Scientist: Which surface of this bacterial methylated-DNA--[protein]-cysteine S-methyltransferase does the nanobody cover?

The target is: MNNQEKIWQIVYQIPKGKVASYGQIATLADLPGYARYVGYTMKSLPSDTKLPWHRVVNSQGKISLPRGSVQYQTQKLELEKEGIIFVNEKFSMPKFQWHAS

The starting binder is: EVQLLESGGGEVQPGGSLRLSCAASGFTFSSYFMSWYRQAPGKQREWVSVITSRGIALYAESVKGRFTISRDNAKNTLYLQMSSLRAEDTAVYYCAKRDITAGPRSLDPPFYWGQGTLVTVKP

The two are predicted to dock like this:
């Protein structure tokens, strides 16, 4: 498997209503230190992807996209549909982070 | 051709234990995450556990602390050790491998499934 396929495999496993940080995804994919590459991989996805990229967030409980962008609002709406609760554009990582072990 | 063959199911009393096995062939087993799913009568198939290629195990909340997933890459075999079994664990258990070669455009990349093995926890 190439590095993108390893990342896809992890992202497909994130449960509905949970999130994972870029660094968490990189570590689980056996690519420690590759958090930026996870971000690049998410940005490179085709627009019609069914990969649940909306569940990939930064470690501070924020969406990494520009706040005024359509992509930011799309990600926020998808997360809210799954029960993620935002307060001041931030959500609780302790509450919503995928506990992978 | 990808082949997955589950075994080890049977009838057990509540609180009992079973060990499921899945013999895998037709792909590089050590390179793939492997999963267990189960389907109770009249319910949708649900995820139970996944193990990464490096052996990191993840569990559904309903089975955490009672089930242990493991793999033997030298034998191309996936395991599920089930303990403290309950009536709600009654289901057909499936070994599964996701086909990620279809890439991120897939609607939901298909699993290759085994035929399943029945676990019945008697009242």
């Amino acid at each position: 498997m190439n590095n993108q396929e390893k990342i896809w495999q992890i992202v497909y496993q994130i449960p509905k209503g949970k999130v994972a940080s870029y660094g968490q995804i990189a570590t689980l994919a056996d690519l420690p230190g590759y958090a930026r590459y996870v971000g690049y991989t998410m940005k490179s996805l085709p627009s019609d992807t069914k990969l649940p990229w909306h569940r990939v967030v930064n470690s501070q409980g924020k969406i990494s996209l520009p706040r005024g962008s359509v992509q930011y609002q799309t990600q926020k709406l998808e997360l809210e549909k799954e029960g993620i609760i935002f307060v001041n554009e931030k959500f609780s990582m302790p509450k919503f982070q995928w506990h992978a072990s | 051709e990808v082949q997955l063959l589950e075994s080890g199911g049977g009838e057990v009393q509540p609180g009992g234990s079973l060990r499921l096995s899945c013999a895998a062939s037709g792909f590089t087993f050590s390179s793939y995450f492997m999963s267990w799913y189960r389907q109770a009568p009249g319910k949708q198939r649900e995820w139970v556990s996944v193990i990464t290629s490096r052996g990191i195990a993840l569990y559904a909340e309903s089975v955490k602390g009672r089930f242990t997933i493991s793999r033997d890459n030298a034998k191309n075999t996936l395991y599920l050790q089930m303990s403290s079994l309950r009536a709600e664990d009654t289901a057909v258990y499936y070994c599964a491998k996701r086909d990620i070669t279809a890439g991120p455009r897939s609607l939901d990349p298909p699993f290759y499934w085994g035929q399943g093995t029945l676990v019945t926890v008697k009242p």

Colleague: It covers the N-terminal helix, a neighbouring helix end and nearby loops, including the C-terminal tail. Structures and outcomes are all computed, with each verdict resting on a predicted interface rather than an experiment. Numbering runs sequentially along each chain, not by antibody convention. Each candidate is made from, and compared with, the best design so far, the template.

Scientist: What do S31K in CDR1 and L58F in CDR2 do?

Colleague: The candidate scores below the template. Binder Ser31 grazes target Met1, and binder Leu58 rests against target Trp98 and Ala100. The edited binder cannot be placed reliably, so its contacts are unknown.

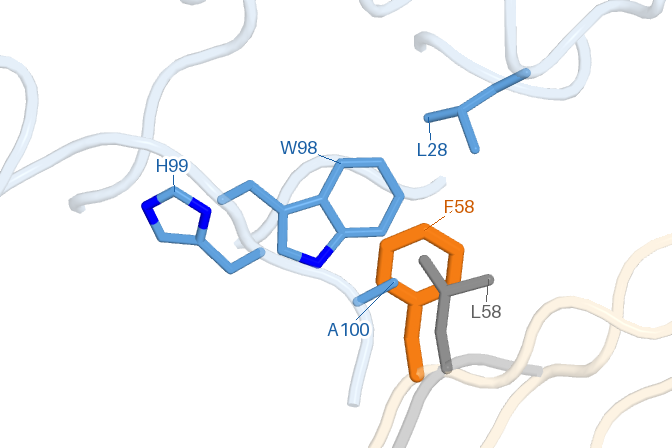
L58F beside target Leu28, Trp98 and Ala100, with the old side chain gray, the new orange and target residues blue. Dashes in these pictures mark polar contacts in a single prediction; some don't hold up in repeat predictions, and the text doesn't count them.

Scientist: And L58F with P104T in CDR3?

Colleague: It underperforms in silico. Binder Pro104 nestles against target Trp8, Leu45 and Pro46, its backbone hydrogen-bonding to Thr49 and Lys50. No dependable pose emerges; losing proline's rigid ring or enlarging Leu58 could be responsible.

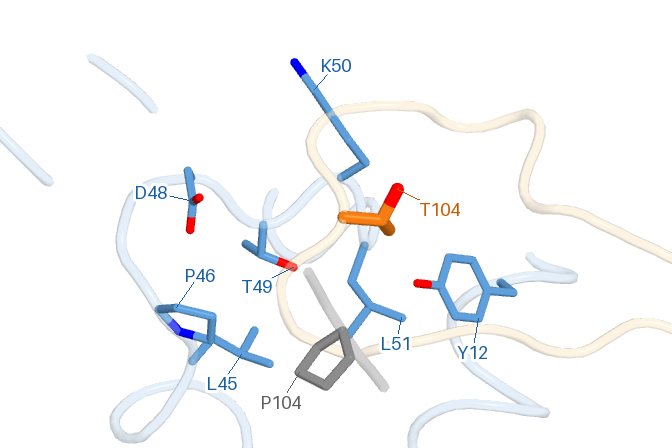
P104T, laid onto the earlier pose, near target Leu45, Pro46, Thr49 and Lys50.

Scientist: What about L58M with R105Q?

Colleague: That scores far below the template. Binder Arg105 in CDR3 forms a salt bridge with target Asp48, which neutral glutamine cannot reproduce. The new pose is uncertain, and methionine may also contribute.

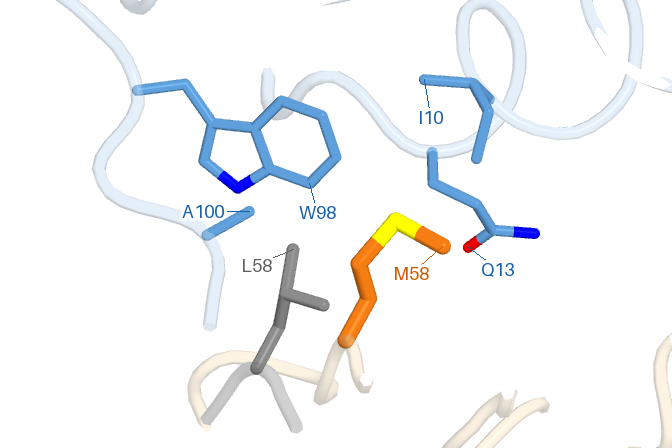
L58M among target Ile10, Gln13, Trp98 and Ala100.

Scientist: How does I56T in CDR2 fare?

Colleague: It outperforms the template in silico and replaces it. Isoleucine lies against target Leu28, whereas threonine hydrogen-bonds to Asp30, suggesting that a small hydroxyl suits this acidic spot. Elsewhere, binder Tyr32, Lys64 and Arg98 gain contact with target Met1, Ser101 and Gln9, respectively.

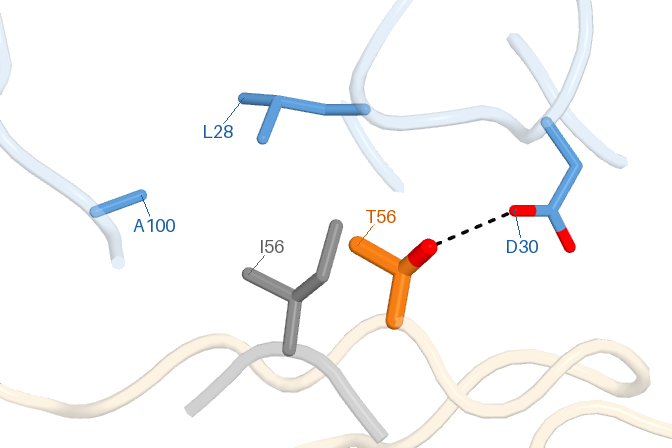
I56T beside target Leu28, Asp30 and Ala100.

Scientist: What follows from Y32M with T56E?

Colleague: This candidate underperforms heavily in silico, with no trustworthy pose. It removes the CDR1 ring lying on target Met1 and the hydroxyl bonded to target Asp30. Glutamate might also repel that aspartate.

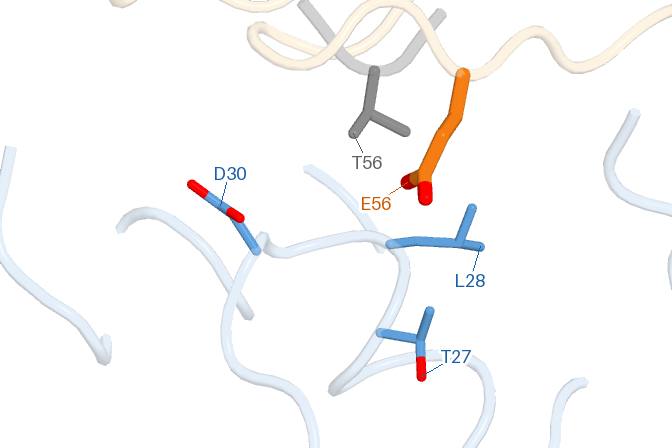
T56E near target Thr27, Leu28 and Asp30.

Scientist: And F33E with T56R?

Colleague: They score far below the template. In CDR1, binder Phe33 sits among target Met1, Lys6, Gln9 and Ile10, where burying a charge is probably costly. Arginine also replaces the threonine bonded to target Asp30. Without a reliable pose, these remain inferences.

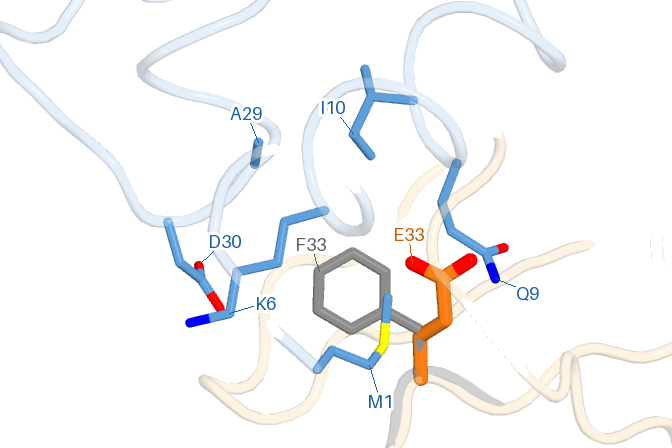
F33E, laid onto the earlier pose, among target Met1, Lys6, Gln9 and Ile10.

Scientist: What happens with S31W and Y32A?

Colleague: The pair underperforms sharply in silico, leaving the binder's placement unresolved. Both positions border target Met1. Alanine gives up tyrosine's packing surface, while tryptophan may crowd a place that serine only brushes.

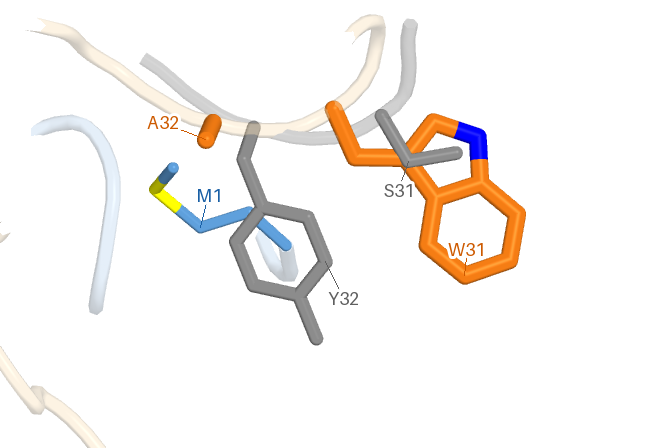
S31W and Y32A beside target Met1.

Scientist: How about A57T and Y59L in CDR2?

Colleague: This one scores below the template. Binder Ala57 skims target Ala100 and Ser101, and binder Tyr59 shares a backbone hydrogen bond with Ala100. Leucine could keep that bond, and the new pose is doubtful, so contacts leave the result unexplained.

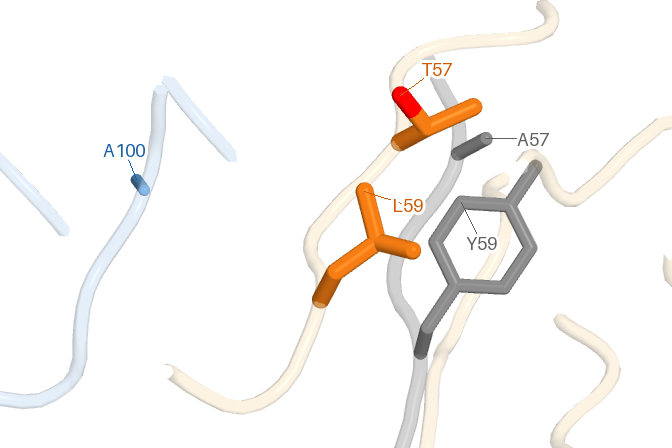
Y59L and A57T near target Ala100.

Scientist: What do L58I and T101S give?

Colleague: They score above the template, and both carry forward. Binder Ile58 keeps leucine's contacts with target Leu28, Trp98 and Ala100 but loses Ile10. Binder position 101, in CDR3, has no persistent contact before or after. Isoleucine's branching may suit the hydrophobic patch, though neither edit is isolated.

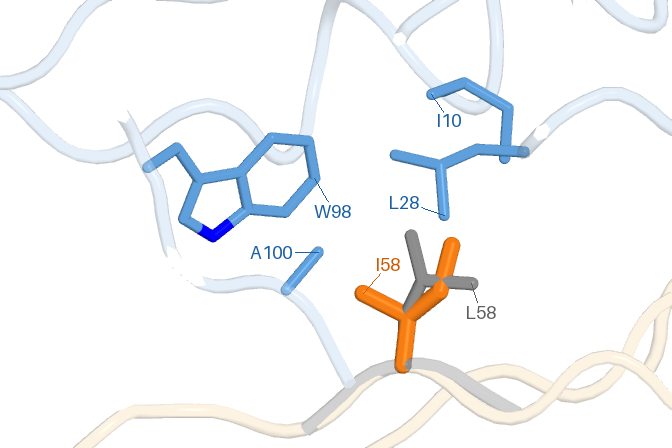
L58I among target Ile10, Leu28, Trp98 and Ala100.

Scientist: And T52L in CDR2?

Colleague: It scores far below the template. Binder Thr52 both touches and hydrogen-bonds to target Asp30. The leucine version has no reliable pose, plausibly because a larger, nonpolar side chain cannot satisfy that carboxylate.

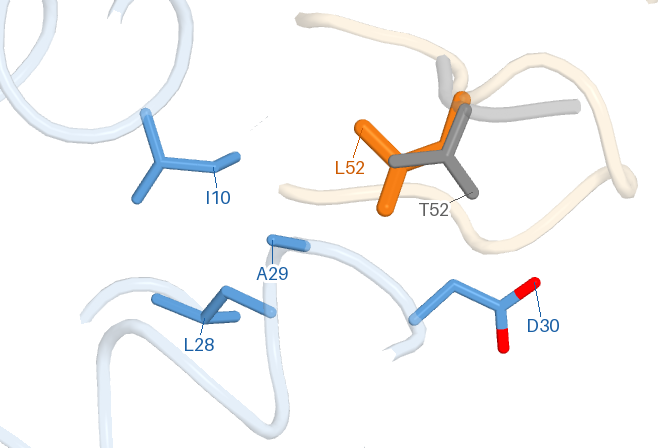
T52L beside target Leu28, Ala29 and Asp30.

Scientist: What about T56Y with A102W?

Colleague: The candidate underperforms in silico. Binder Thr56 contacts target Leu28 and hydrogen-bonds to Asp30, whereas tyrosine merely grazes Asp30. That loss may explain it, though binder position 102 in CDR3, without lasting contact in either form, could act indirectly.

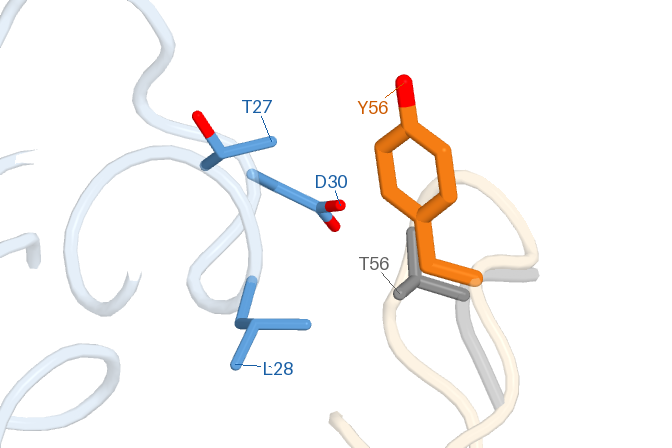
T56Y near target Thr27, Leu28 and Asp30.

Scientist: How do Y32V and S53Y fare?

Colleague: They underperform by a wide margin in silico. Valine offers target Met1 less surface than tyrosine does, and binder Ser53, just touching target Asp30, may have little room to grow. The pose is too uncertain to separate these possibilities.

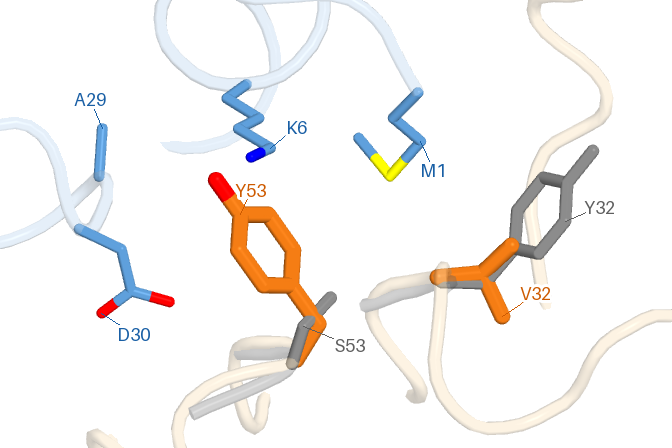
S53Y and Y32V, laid onto the earlier pose, near target Met1, Lys6 and Asp30.

Scientist: And S31M with R98V?

Colleague: That scores about level with the template, which stays. Binder Met31 makes a backbone hydrogen bond with target Met1. In CDR3, valine settles against target Gln9, where arginine only skims Gln9, Tyr12 and Gln13. Binder Pro104 also reaches target Leu51, yet these contacts bring no net gain.

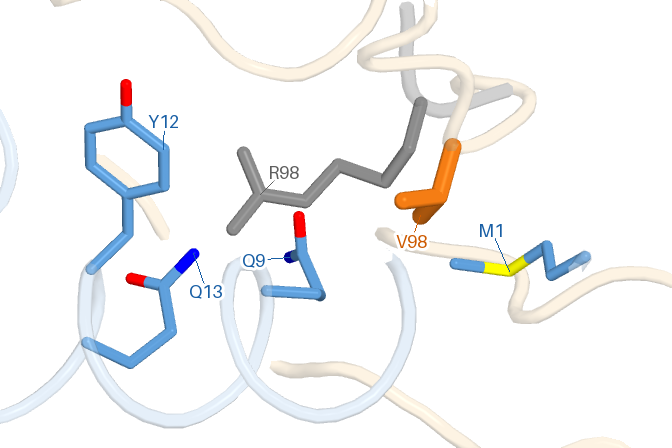
R98V beside target Gln9, Tyr12 and Gln13.

Scientist: What does T56Y do alongside R105K?

Colleague: The combination scores far below the template. Tyrosine again loses the hydrogen bond to target Asp30. Lysine stays against target Pro46 but, despite its charge, loses the Asp48 salt bridge, suggesting that arginine's reach and forked tip matter.

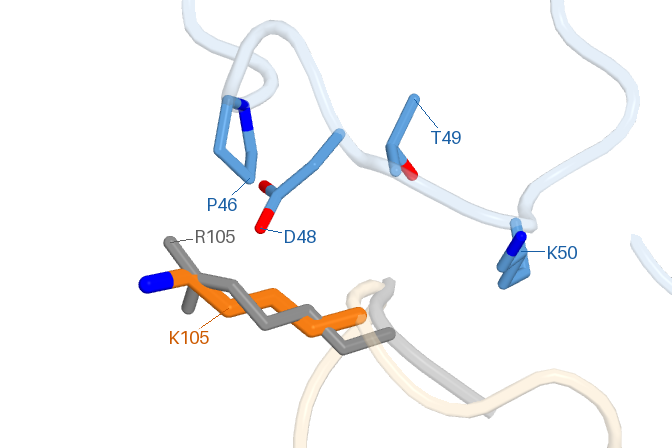
R105K near target Pro46, Asp48 and Lys50.

Scientist: How about F33M with L107Y?

Colleague: It underperforms in silico. Binder Met33 keeps target Gln9 and Ile10, adding Gln13 and a backbone hydrogen bond to Gln9, but loses Met1, Lys6 and Ala29. Binder position 107 stays against target Lys50. The interface shifts: target Asp30 gains a salt bridge with binder Arg54 but loses binder Thr52, perhaps a poor exchange.

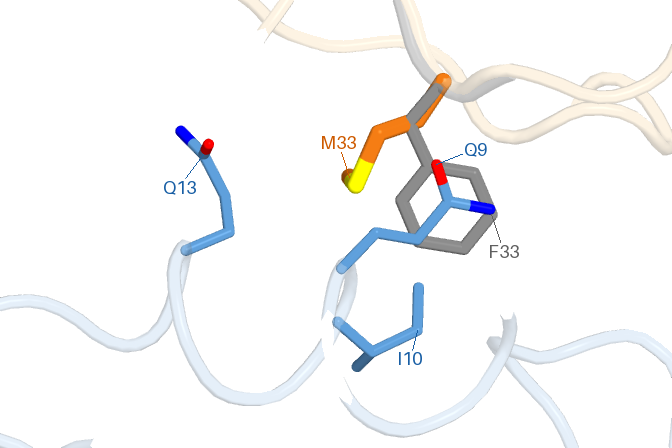
F33M, with the old binder laid onto the new pose, beside target Gln9, Ile10 and Gln13.

Scientist: And T52L with G103T?

Colleague: This scores far below the template, with no credible pose. Binder Gly103 in CDR3 lightly touches target Trp8 and Tyr12. Since T52L alone, which removes the hydroxyl bonded to target Asp30, fares similarly, the effect of G103T is unclear.

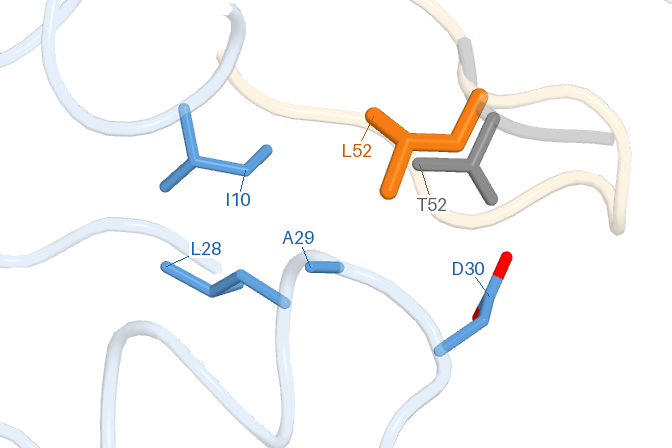
T52L among target Ile10, Leu28, Ala29 and Asp30.

Scientist: What do I100P and P110G in CDR3 do?

Colleague: They greatly outperform the template in silico, and both are kept. Binder Ile100 lies against target Met1 and Glu5, while proline only brushes Glu5; binder position 110 makes no lasting contact either way. Binder Ser35 gains a hydrogen bond to target Gln9, and the binder's Ser53 backbone gains one to target Asp30, although binder Thr56 leaves target Leu28. Redistributing loop stiffness may reseat the binder, but neither edit earns separate credit.

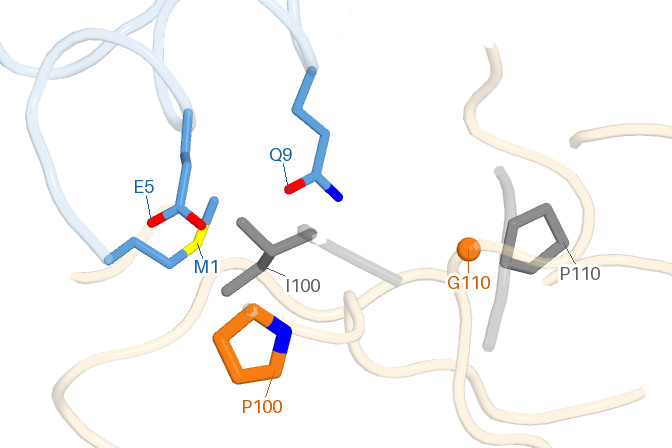
I100P and P110G with target Met1, Glu5 and Gln9.

Scientist: Which design is best overall?

Colleague: The one carrying I56T, L58I, I100P, T101S and P110G, which scores far above the start and has a confidently predicted interface.

Its sequence is: EVQLLESGGGEVQPGGSLRLSCAASGFTFSSYFMSWYRQAPGKQREWVSVITSRGTAIYAESVKGRFTISRDNAKNTLYLQMSSLRAEDTAVYYCAKRDPSAGPRSLDPGFYWGQGTLVTVKP

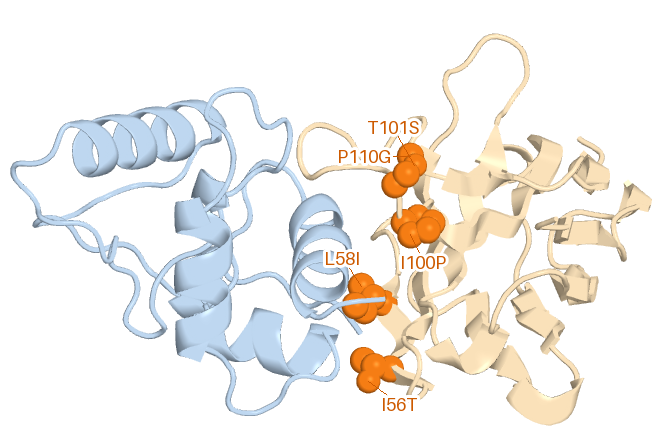
The final complex, target pale blue and binder pale orange, with side chains that differ from the start as orange spheres.

Scientist: So what does this target want from a binder?

Colleague: The predictions favor small hydroxyl side chains around target Asp30, especially binder Thr52 and Thr56, supported by CDR2 backbone hydrogen bonds. They favor aromatic Tyr32 and Phe33 against the target's N-terminal region, and a branched aliphatic residue at binder position 58 against target Leu28, Trp98 and Ala100. In CDR3, they favor Pro104 against target Trp8, Leu45 and Pro46, arginine at 105 facing target Asp48, and binder Pro100 with Gly110, probably for loop shape.

They disfavor leucine at binder position 52 most clearly. With less certainty, because those edits come paired, they also disfavor bulky or charged residues at 56, phenylalanine or methionine at 58, removing the CDR1 rings, and replacing Pro104 or Arg105.